The target is a DUF1795 domain-containing protein from Nocardia.

Target sequence: MTATTDLPLLTWLAAAGRGFRLAPPPGSLTTLIPRGERSDGWTLTDSYAQFPGVLECEVHPPTLDNGFVANAIRTSFVFDELDGADEILDTATDLEDLGSTDVVHQPITRLADHIVKTSYFGTYPHSGRTLYCWTDYYLIATGTGGYLLQHTKTATETQWPTVGSDFTQMTARFERTIAEAVSHDEKPA

Starting binder sequence: MTEEEIRELRDASPIPISFEQFKKIARSVENGDFDFDFDFSNPDFRYGYHFFIALIIQILIYLKNR

Modelled complex:
């Protein structure tokens, strides 16, 4: 079944009345996200503090492709009510809506008792170029509510041979950080 | 920024967006005004929050480097 009448995942989540909002995740995650370690050529933009829910934004200026900069963005959305939200992860049609015909969706995967993940990867056309996009969604339950983390990596097809392995390393590092934060937050002080 | 610069920057953006909407965003960023309405029921955000952030960062990088 397709997403609810062409609504993107985030639009659907916001319309569902779950107390959905752009906000930092609860607990230790924001203090555990590394900021000082970067793959070669990547820099952290300092402008993300002006945008609610943005945890980190990295860019790769050395491969600038006719105005497009490869980027990796981590965002956080908080819920007061999580019930049924995991079925919503199946509604991520972001790339289909942009005209992708090759996007691959991973099934929802349980990383831990209270952490589920889905992802998609594919290409879409825009302004005469092909863009690659790799998004991971992590849904973390905390009592009756929870939070959704989104980690999106975007580059042109020209940039991808240079930066694609960096995205893999960023993803692995972020997943370790998520697991560490959740484990830390479960432990009594 | 000139309208020509805005047009070129819009053409390099990660998502389709009207010239008038892009110009409005670009002018706000140029003036240091980041008080955007992130209403996810708005169809202008149909592609996801991260694409909007990437679009704004692209403008900021352009302004820094011109």
């Amino acid at each position: 079944m397709t997403a609810t009448t062409d609504l993107p995942l985030l639009t659907w989540l916001a319309a569902a009345g779950r107390g959905f909002r752009l906000a930092p995740p609860p607990g230790s995650l924001t203090t555990l996200i590394p900021r000082g370690e970067r793959s070669d050529g990547w820099t952290l933009t300092d402008s993300y503090a002006q945008f609610p829910g943005v945890l980190e934004c990295e860019v790769h200026p050395p491969t600038l492709d006719n105005g497009f900069v490869a980027n990796a963005i981590r965002t956080s959305f908080v819920f007061d009510e999580l019930d049924g939200a995991d079925e919503i992860l199946d509604t991520a049609t972001d790339l289909e809506d942009l005209g992708s015909t090759d996007v691959v969706h991973q099934p929802i995967t349980r990383l831990a008792d209270h952490i589920v993940k889905t992802s998609y990867f594919g290409t879409y056309p825009h302004s005469g170029r092909t863009l690659y996009c790799w998004t991971d969604y992590y849904l973390i339950a905390t009592g009756t509510g929870g939070y959704l983390l989104q980690h999106t990596k975007t580059a042109t097809e020209t940039q991808w041979p240079t930066v694609g392995s960096d995205f893999t390393q960023m993803t692995a590092r972020f997943e370790r950080t998520i697991a560490e934060a959740v484990s830390h937050d479960e432990k009594p002080a | 920024m000139t309208e020509e610069e805005i047009r070129e920057l819009r053409d390099a953006s990660p998502i389709p967006i009207s010239f008038e909407q892009f110009k409005k965003i670009a002018r706000s960023v140029e003036n240091g005004d980041f008080d955007f309405d992130f209403d996810f029921s708005n169809p202008d955000f149909r592609y996801g929050y991260h694409f909007f952030i990437a679009l704004i960062i692209q403008i900021l990088i352009y302004l820094k480097n011109r």

All structures here are predicted, and every binding outcome is computed from them rather than measured.

## Candidate 1: P16T and A54T

In the starting binder, loop residue P16 rests against target L98 and H126, while helical A54 only grazes target N71 and I73. With P16T and A54T together, computed binding goes down, so the starting sequence remains the working design. T16 hydrogen-bonds to target H126 but leaves L98, and T54 meets target F68 and hydrogen-bonds to N71. The new polar contacts may not repay the loss of proline's rigidity and packing.

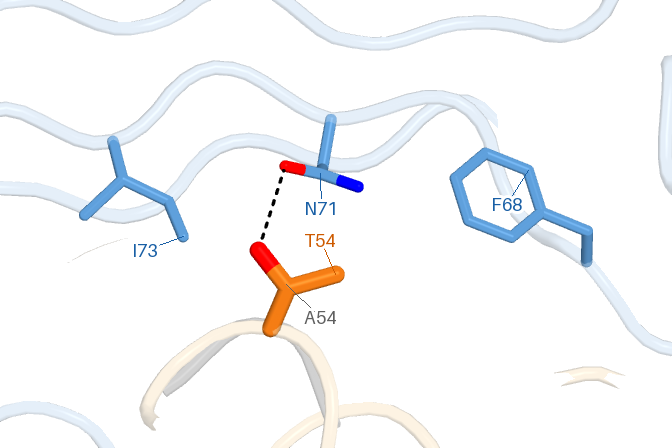
A54T beside target F68, N71 and I73, with the old side chain gray, the new one orange and target residues blue. Throughout, dashed lines are the polar contacts of just the one model drawn; the description keeps to bonds found in a majority of the models.

## Candidate 2: F34Y and I57L

F34Y adds a hydroxyl to a loop ring lying against target Q50 and F51, and I57L reshapes a helical side chain touching target T45 and C57. The candidate ranks higher and becomes the working design. Both residues keep their partners, and L57 also reaches target I73. Leucine's branching may fit this patch better, although neither substitution is tested alone.

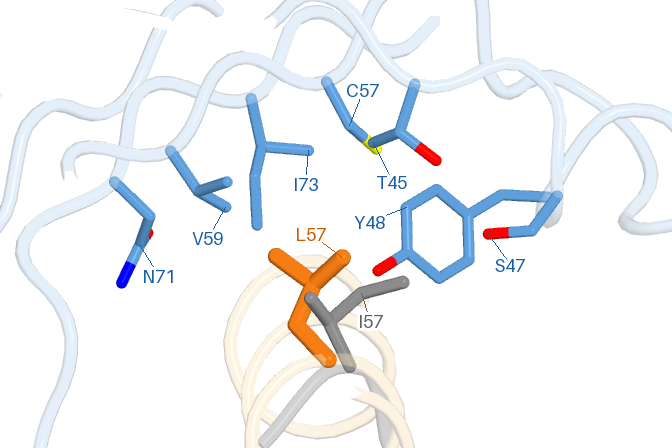
I57L among target T45, C57 and I73.

## Candidate 3: R10S and D11E

R10S and D11E alter the first helix, where R10 has no stable target partner and D11 makes a backbone hydrogen bond with target S127. The pair falls far behind in the prediction. E11 keeps that bond and S10 remains unengaged, so local contacts do not explain the result. Elsewhere, binder P14, F38 and Q58 lose contacts, possibly reflecting a shift in the binder's seating.

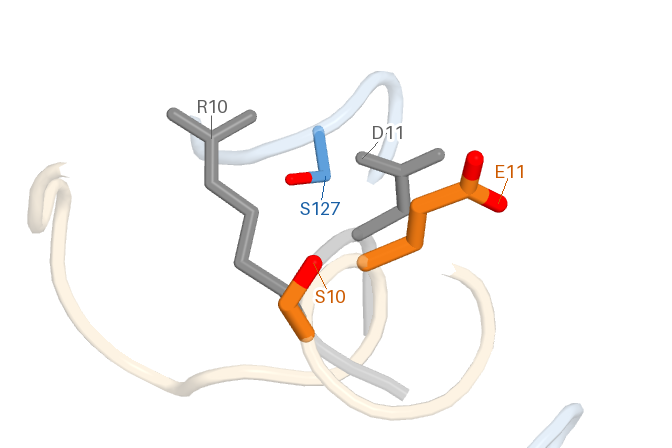
R10S and D11E with target S127.

## Candidate 4: F36I and I56M

Loop residue F36 and helical I56 both lean on target F51. Combining F36I with I56M sends computed binding sharply down. M56 still touches that ring, but I36 has no lasting contact, and binder F38 separates from target L22 and P52. Removing an aromatic side chain may loosen the loop, though the methionine could also contribute.

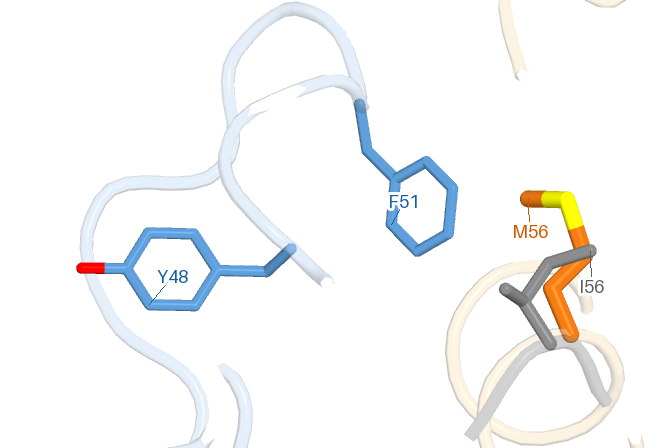
I56M near target Y48 and F51.

## Candidate 5: H50R and I61Q

H50R and I61Q both lie in the third helix. H50 hydrogen-bonds to target Q150 and sits against T152, while I61 contacts target V59 and V69. This candidate underperforms severely in silico. It cannot be placed reliably on the target, so its contacts are unknown. Arginine may be too long for the histidine site, or glutamine too polar for the valine patch.

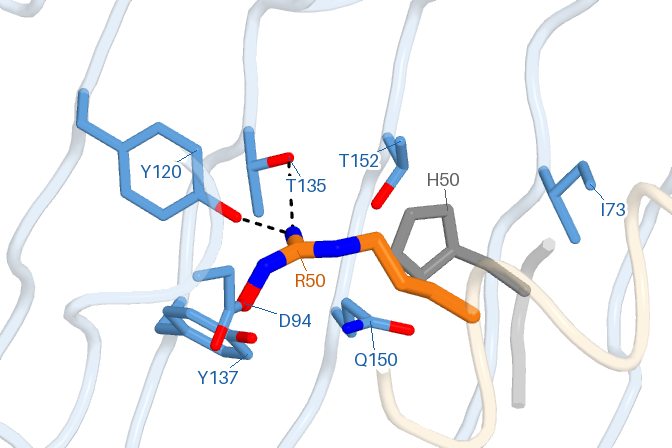
H50R with target I73, Q150 and T152.

## Candidate 6: S18E and Q58N

S18E changes a loop residue with no persistent target contact, and Q58N shortens a helical side chain that hydrogen-bonds to the backbone of target G67. Computed binding goes up, and both substitutions are carried forward. N58 bonds instead to the backbone of target V69 and nestles against F68, while E18 stays unengaged. The shorter amide plausibly suits this target loop, but an indirect effect of E18 is not excluded.

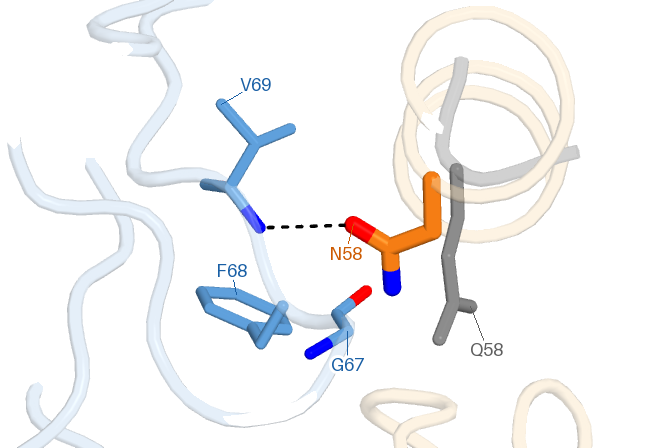
Q58N alongside target G67, F68 and V69.

## Candidate 7: A12V and Y49W

A12V enlarges a first-helix residue next to target G67. Y49W replaces a third-helix tyrosine that touches target L22, V54, T75 and F77 and hydrogen-bonds to the backbone of P52. The result ranks far lower than the working design. V12 adds target N66 and R129, and W49 adds target F51, but the P52 bond disappears. That loss, or crowding by either larger residue, may outweigh the extra contact.

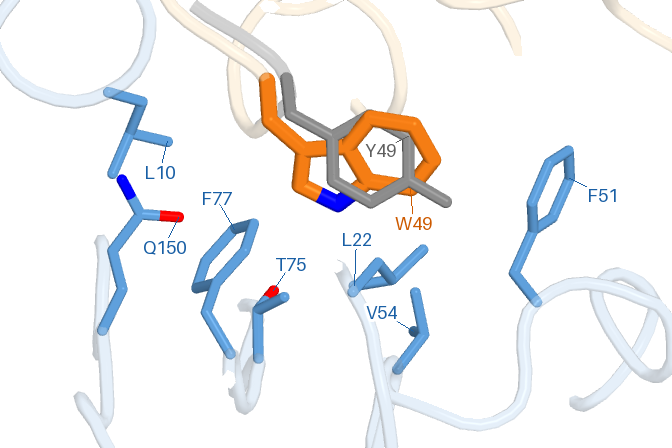
Y49W among target L22, F51, V54, T75 and F77.

## Candidate 8: F38L and I53L

Loop residue F38 covers target L22, F51 and P52, and helical I53 fits against target F51, V54 and I73. With F38L and I53L, the binder comes out far behind in the prediction. L38 retains only target P52. Binder L53, L57 and L60 now engage target Y48, while L57 leaves target T45 and I73. Reduced loop coverage and rearranged helix packing are both plausible causes.

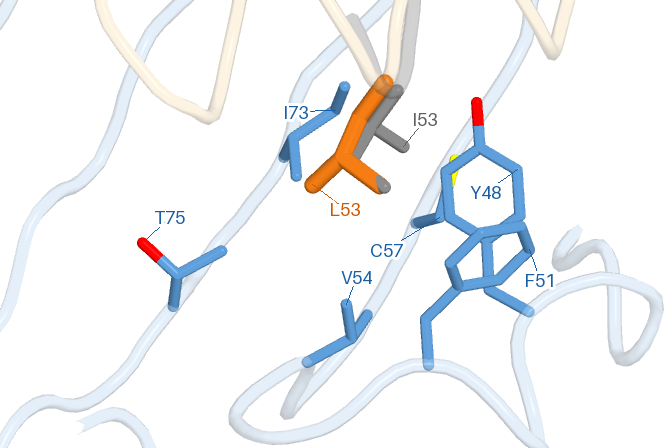
I53L with target Y48, F51, V54 and I73.

## Candidate 9: Y47M and I53L

Y47M replaces a loop ring resting on target D97 and L98, and I53L again alters the residue facing target F51, V54 and I73. Computed binding drops steeply. L53 keeps those partners, but M47 loses target D97, and binder F38 and Y49 each lose some packing. Leucine at 53 is common to this decline and the previous one, which suggests a poorer fit without isolating it.

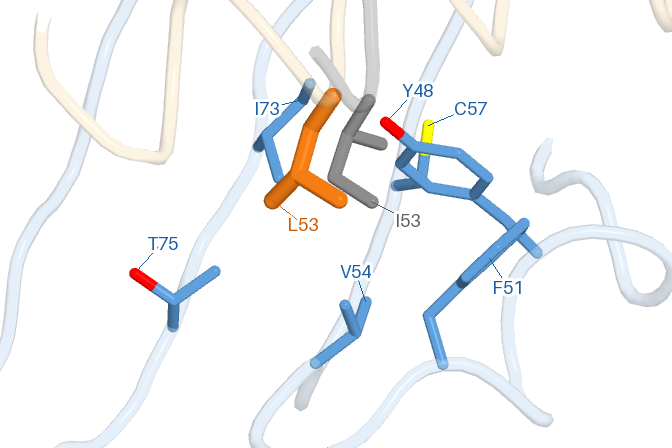
I53L beside target F51, V54 and I73.

## Candidate 10: P14L and N58I

P14L and N58I change residues that both touch target F68. Loop residue P14 also makes a backbone hydrogen bond with target Y124, and N58 bonds to the backbone of target V69. The candidate ranks far lower, and no dependable binding arrangement emerges. Isoleucine cannot supply the amide's hydrogen bond, and leucine lacks proline's backbone restraint; either could unsettle this region.

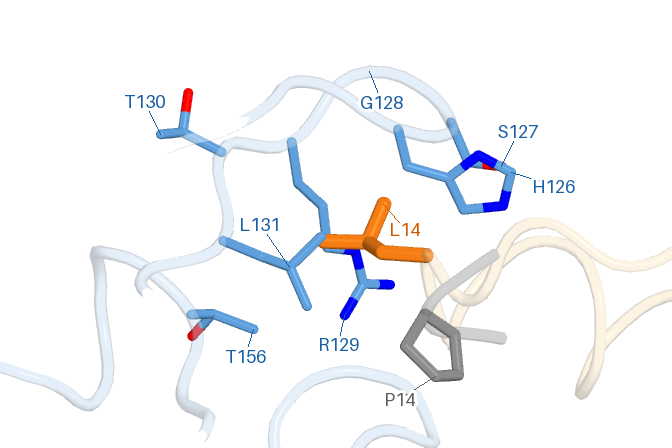
P14L, overlaid on the working design's pose, near target H126, R129 and L131.

## Candidate 11: F40P

F40P acts alone on a loop residue that contacts target A14, F20, L22 and F77. It outperforms the working design in silico and is kept. P40 touches a smaller patch, target F20 and R21, while binder F51 trades target C133 for T154. Broader coverage evidently does not explain the gain; proline may instead hold the loop in a favorable shape.

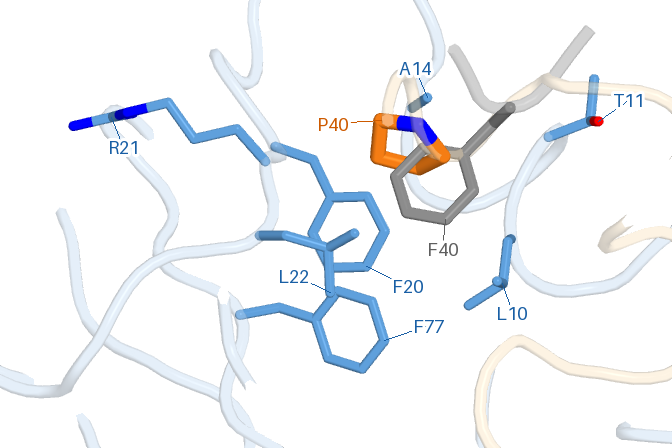
F40P with target A14, F20, R21, L22 and F77.

## Candidate 12: Y47F

Y47F removes the hydroxyl from the ring lying against target D97 and L98. Computed binding is essentially unchanged, and the working design keeps tyrosine. F47 preserves both contacts, suggesting that the ring matters here and the hydroxyl adds little.

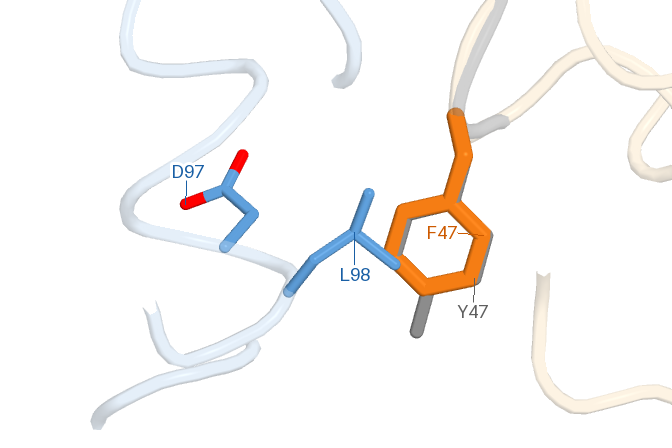
Y47F next to target D97 and L98.

## Candidate 13: P14E and I56V

P14E puts a charge where proline touches target F68 and forms a backbone hydrogen bond with Y124. I56V trims a helical contact with target F51. Together they underperform heavily in silico, and the binder's placement is too uncertain to assign contacts. The same happens in candidate 10, pointing to a role for P14 in shaping the loop, although each case includes another substitution.

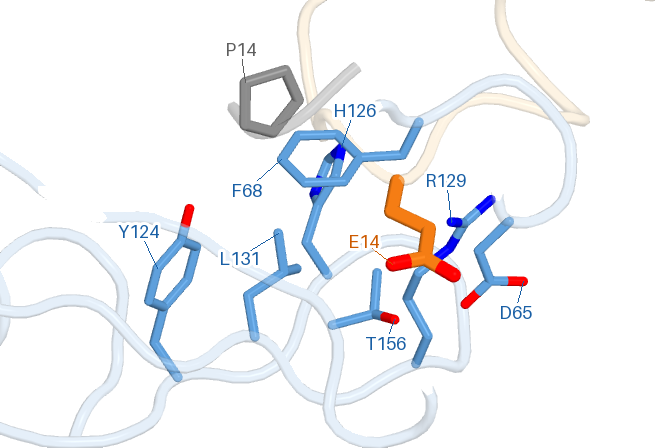
P14E, superimposed on the working design's pose, near target F68, Y124 and H126.

## Candidate 14: Y47I and Y49I

Y47I removes the ring on target D97 and L98, and Y49I removes the one that meets target L22, V54 and T75 and bonds to the P52 backbone. The prediction puts this candidate far behind. I47 holds only target L98, and I49 reaches only target F77. Short, branched side chains probably cannot span these surfaces, and I49 has no hydroxyl to donate a hydrogen bond.

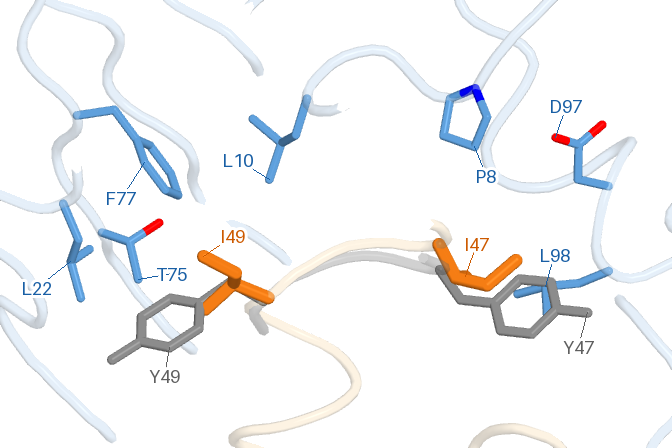
Y47I and Y49I with target L22, T75, F77, D97 and L98.

## Candidate 15: Y34F and P40F

Y34F and P40F restore the starting residues where Y34 touches target Q50 and F51, and P40 touches target F20 and R21. The candidate ranks lower. F34 keeps the same partners, while F40 spreads over target L10, A14, F20, L22 and F77 and makes a backbone hydrogen bond with T11. The decline agrees with the preference for proline in candidate 11 and leaves the value of the Y34 hydroxyl unresolved.

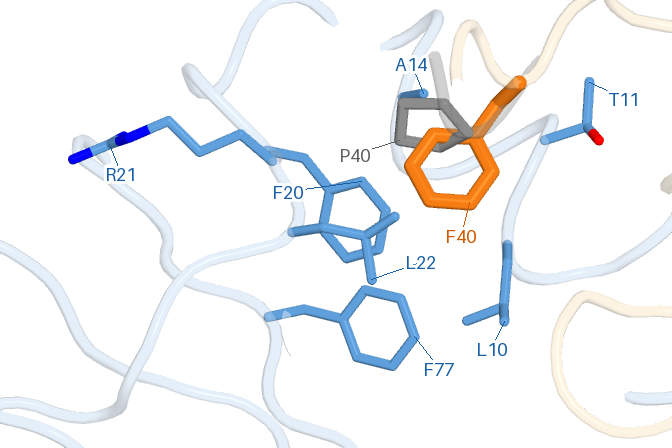
P40F among target L10, T11, A14, F20, L22 and F77.

## Candidate 16: F38Y and L57K

F38Y adds a hydroxyl to the ring on target L22, F51 and P52, and L57K introduces a charge beside target C57. Computed binding goes down by a wide margin. K57 gains a hydrogen bond to target T45, but Y38 retains only target L22. The cost of partly burying lysine, the lost ring packing, or both may be responsible.

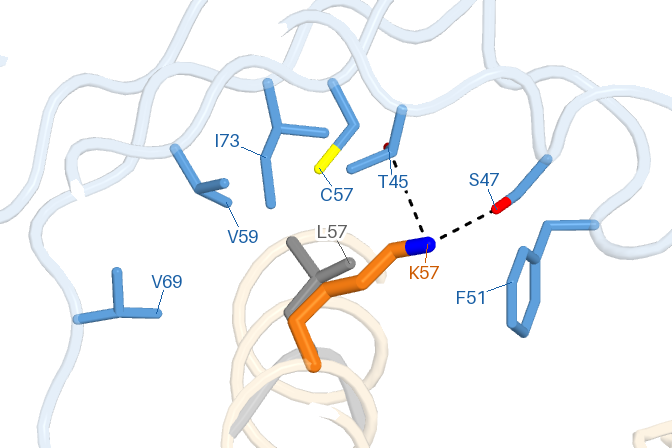
L57K near target T45, C57 and V59.

## Candidate 17: S41D and H50P

S41D alters a loop residue that brushes target T11 and A14. H50P replaces the histidine that contacts target I73 and T152 and hydrogen-bonds to Q150. This pair ranks far below the working design. D41 stays peripheral, and P50 touches the histidine's partners without the hydrogen bond. Losing that bond and placing proline in a helix are likely costs, though D41 may share the blame.

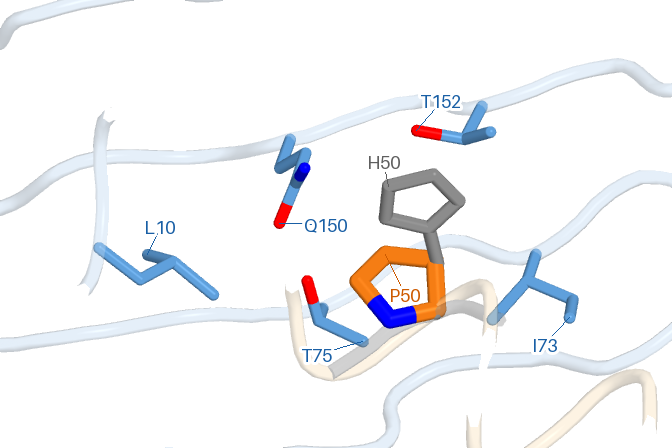
H50P facing target I73, Q150 and T152.

## Candidate 18: I15V

I15V shortens a loop residue that lies against target L98 and makes a backbone hydrogen bond with H126. The prediction is about level, so I15 stays. V15 maintains both interactions, suggesting that isoleucine's extra carbon is dispensable.

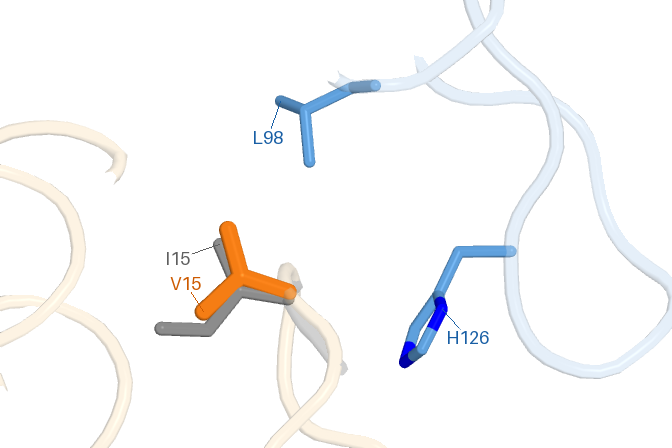
I15V beside target L98 and H126.

## The final design and what the predictions favor

Candidate 11 is the best design overall. It carries S18E, F34Y, F40P, I57L and Q58N, ranks far higher than the start, and has a confidently predicted interface.

Final binder sequence: MTEEEIRELRDASPIPIEFEQFKKIARSVENGDYDFDFDPSNPDFRYGYHFFIALILNILIYLKNR

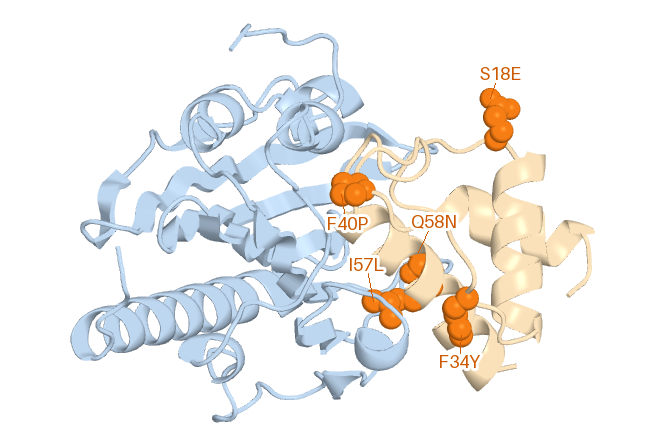
The final complex, with the target pale blue, the binder pale orange and side chains that differ from the start as orange spheres.

The predictions favor a largely hydrophobic binder helix with a few well-placed polar groups. Binder F51 meets target L98, Y124 and T154, while I53, I56, L57 and I61 cover target F51, V54, C57, L64, V69 and I73. The helix's hydrogen bonds come from a tyrosine at 49 reaching the target P52 backbone, a histidine at 50 reaching target Q150, and a short amide at 58 reaching the target V69 backbone.

In the binder's loops, the predictions favor proline at 40 and probably at 14, within a stretch that makes backbone hydrogen bonds with target Y124, H126 and S127. Aromatic rings suit binder positions 34 and 38, around target F51, and position 47, over target D97 and L98. Phenylalanine serves about as well as tyrosine at 47, as does valine for isoleucine at 15.

Changes to avoid include replacing binder P14, Y49 or H50, removing the rings at 36, 38 or 47, placing leucine at 53, and making 57 or 61 polar. These cautions come from paired substitutions, so each is tentative. A larger footprint or an added hydrogen bond does not by itself raise predicted binding to this target.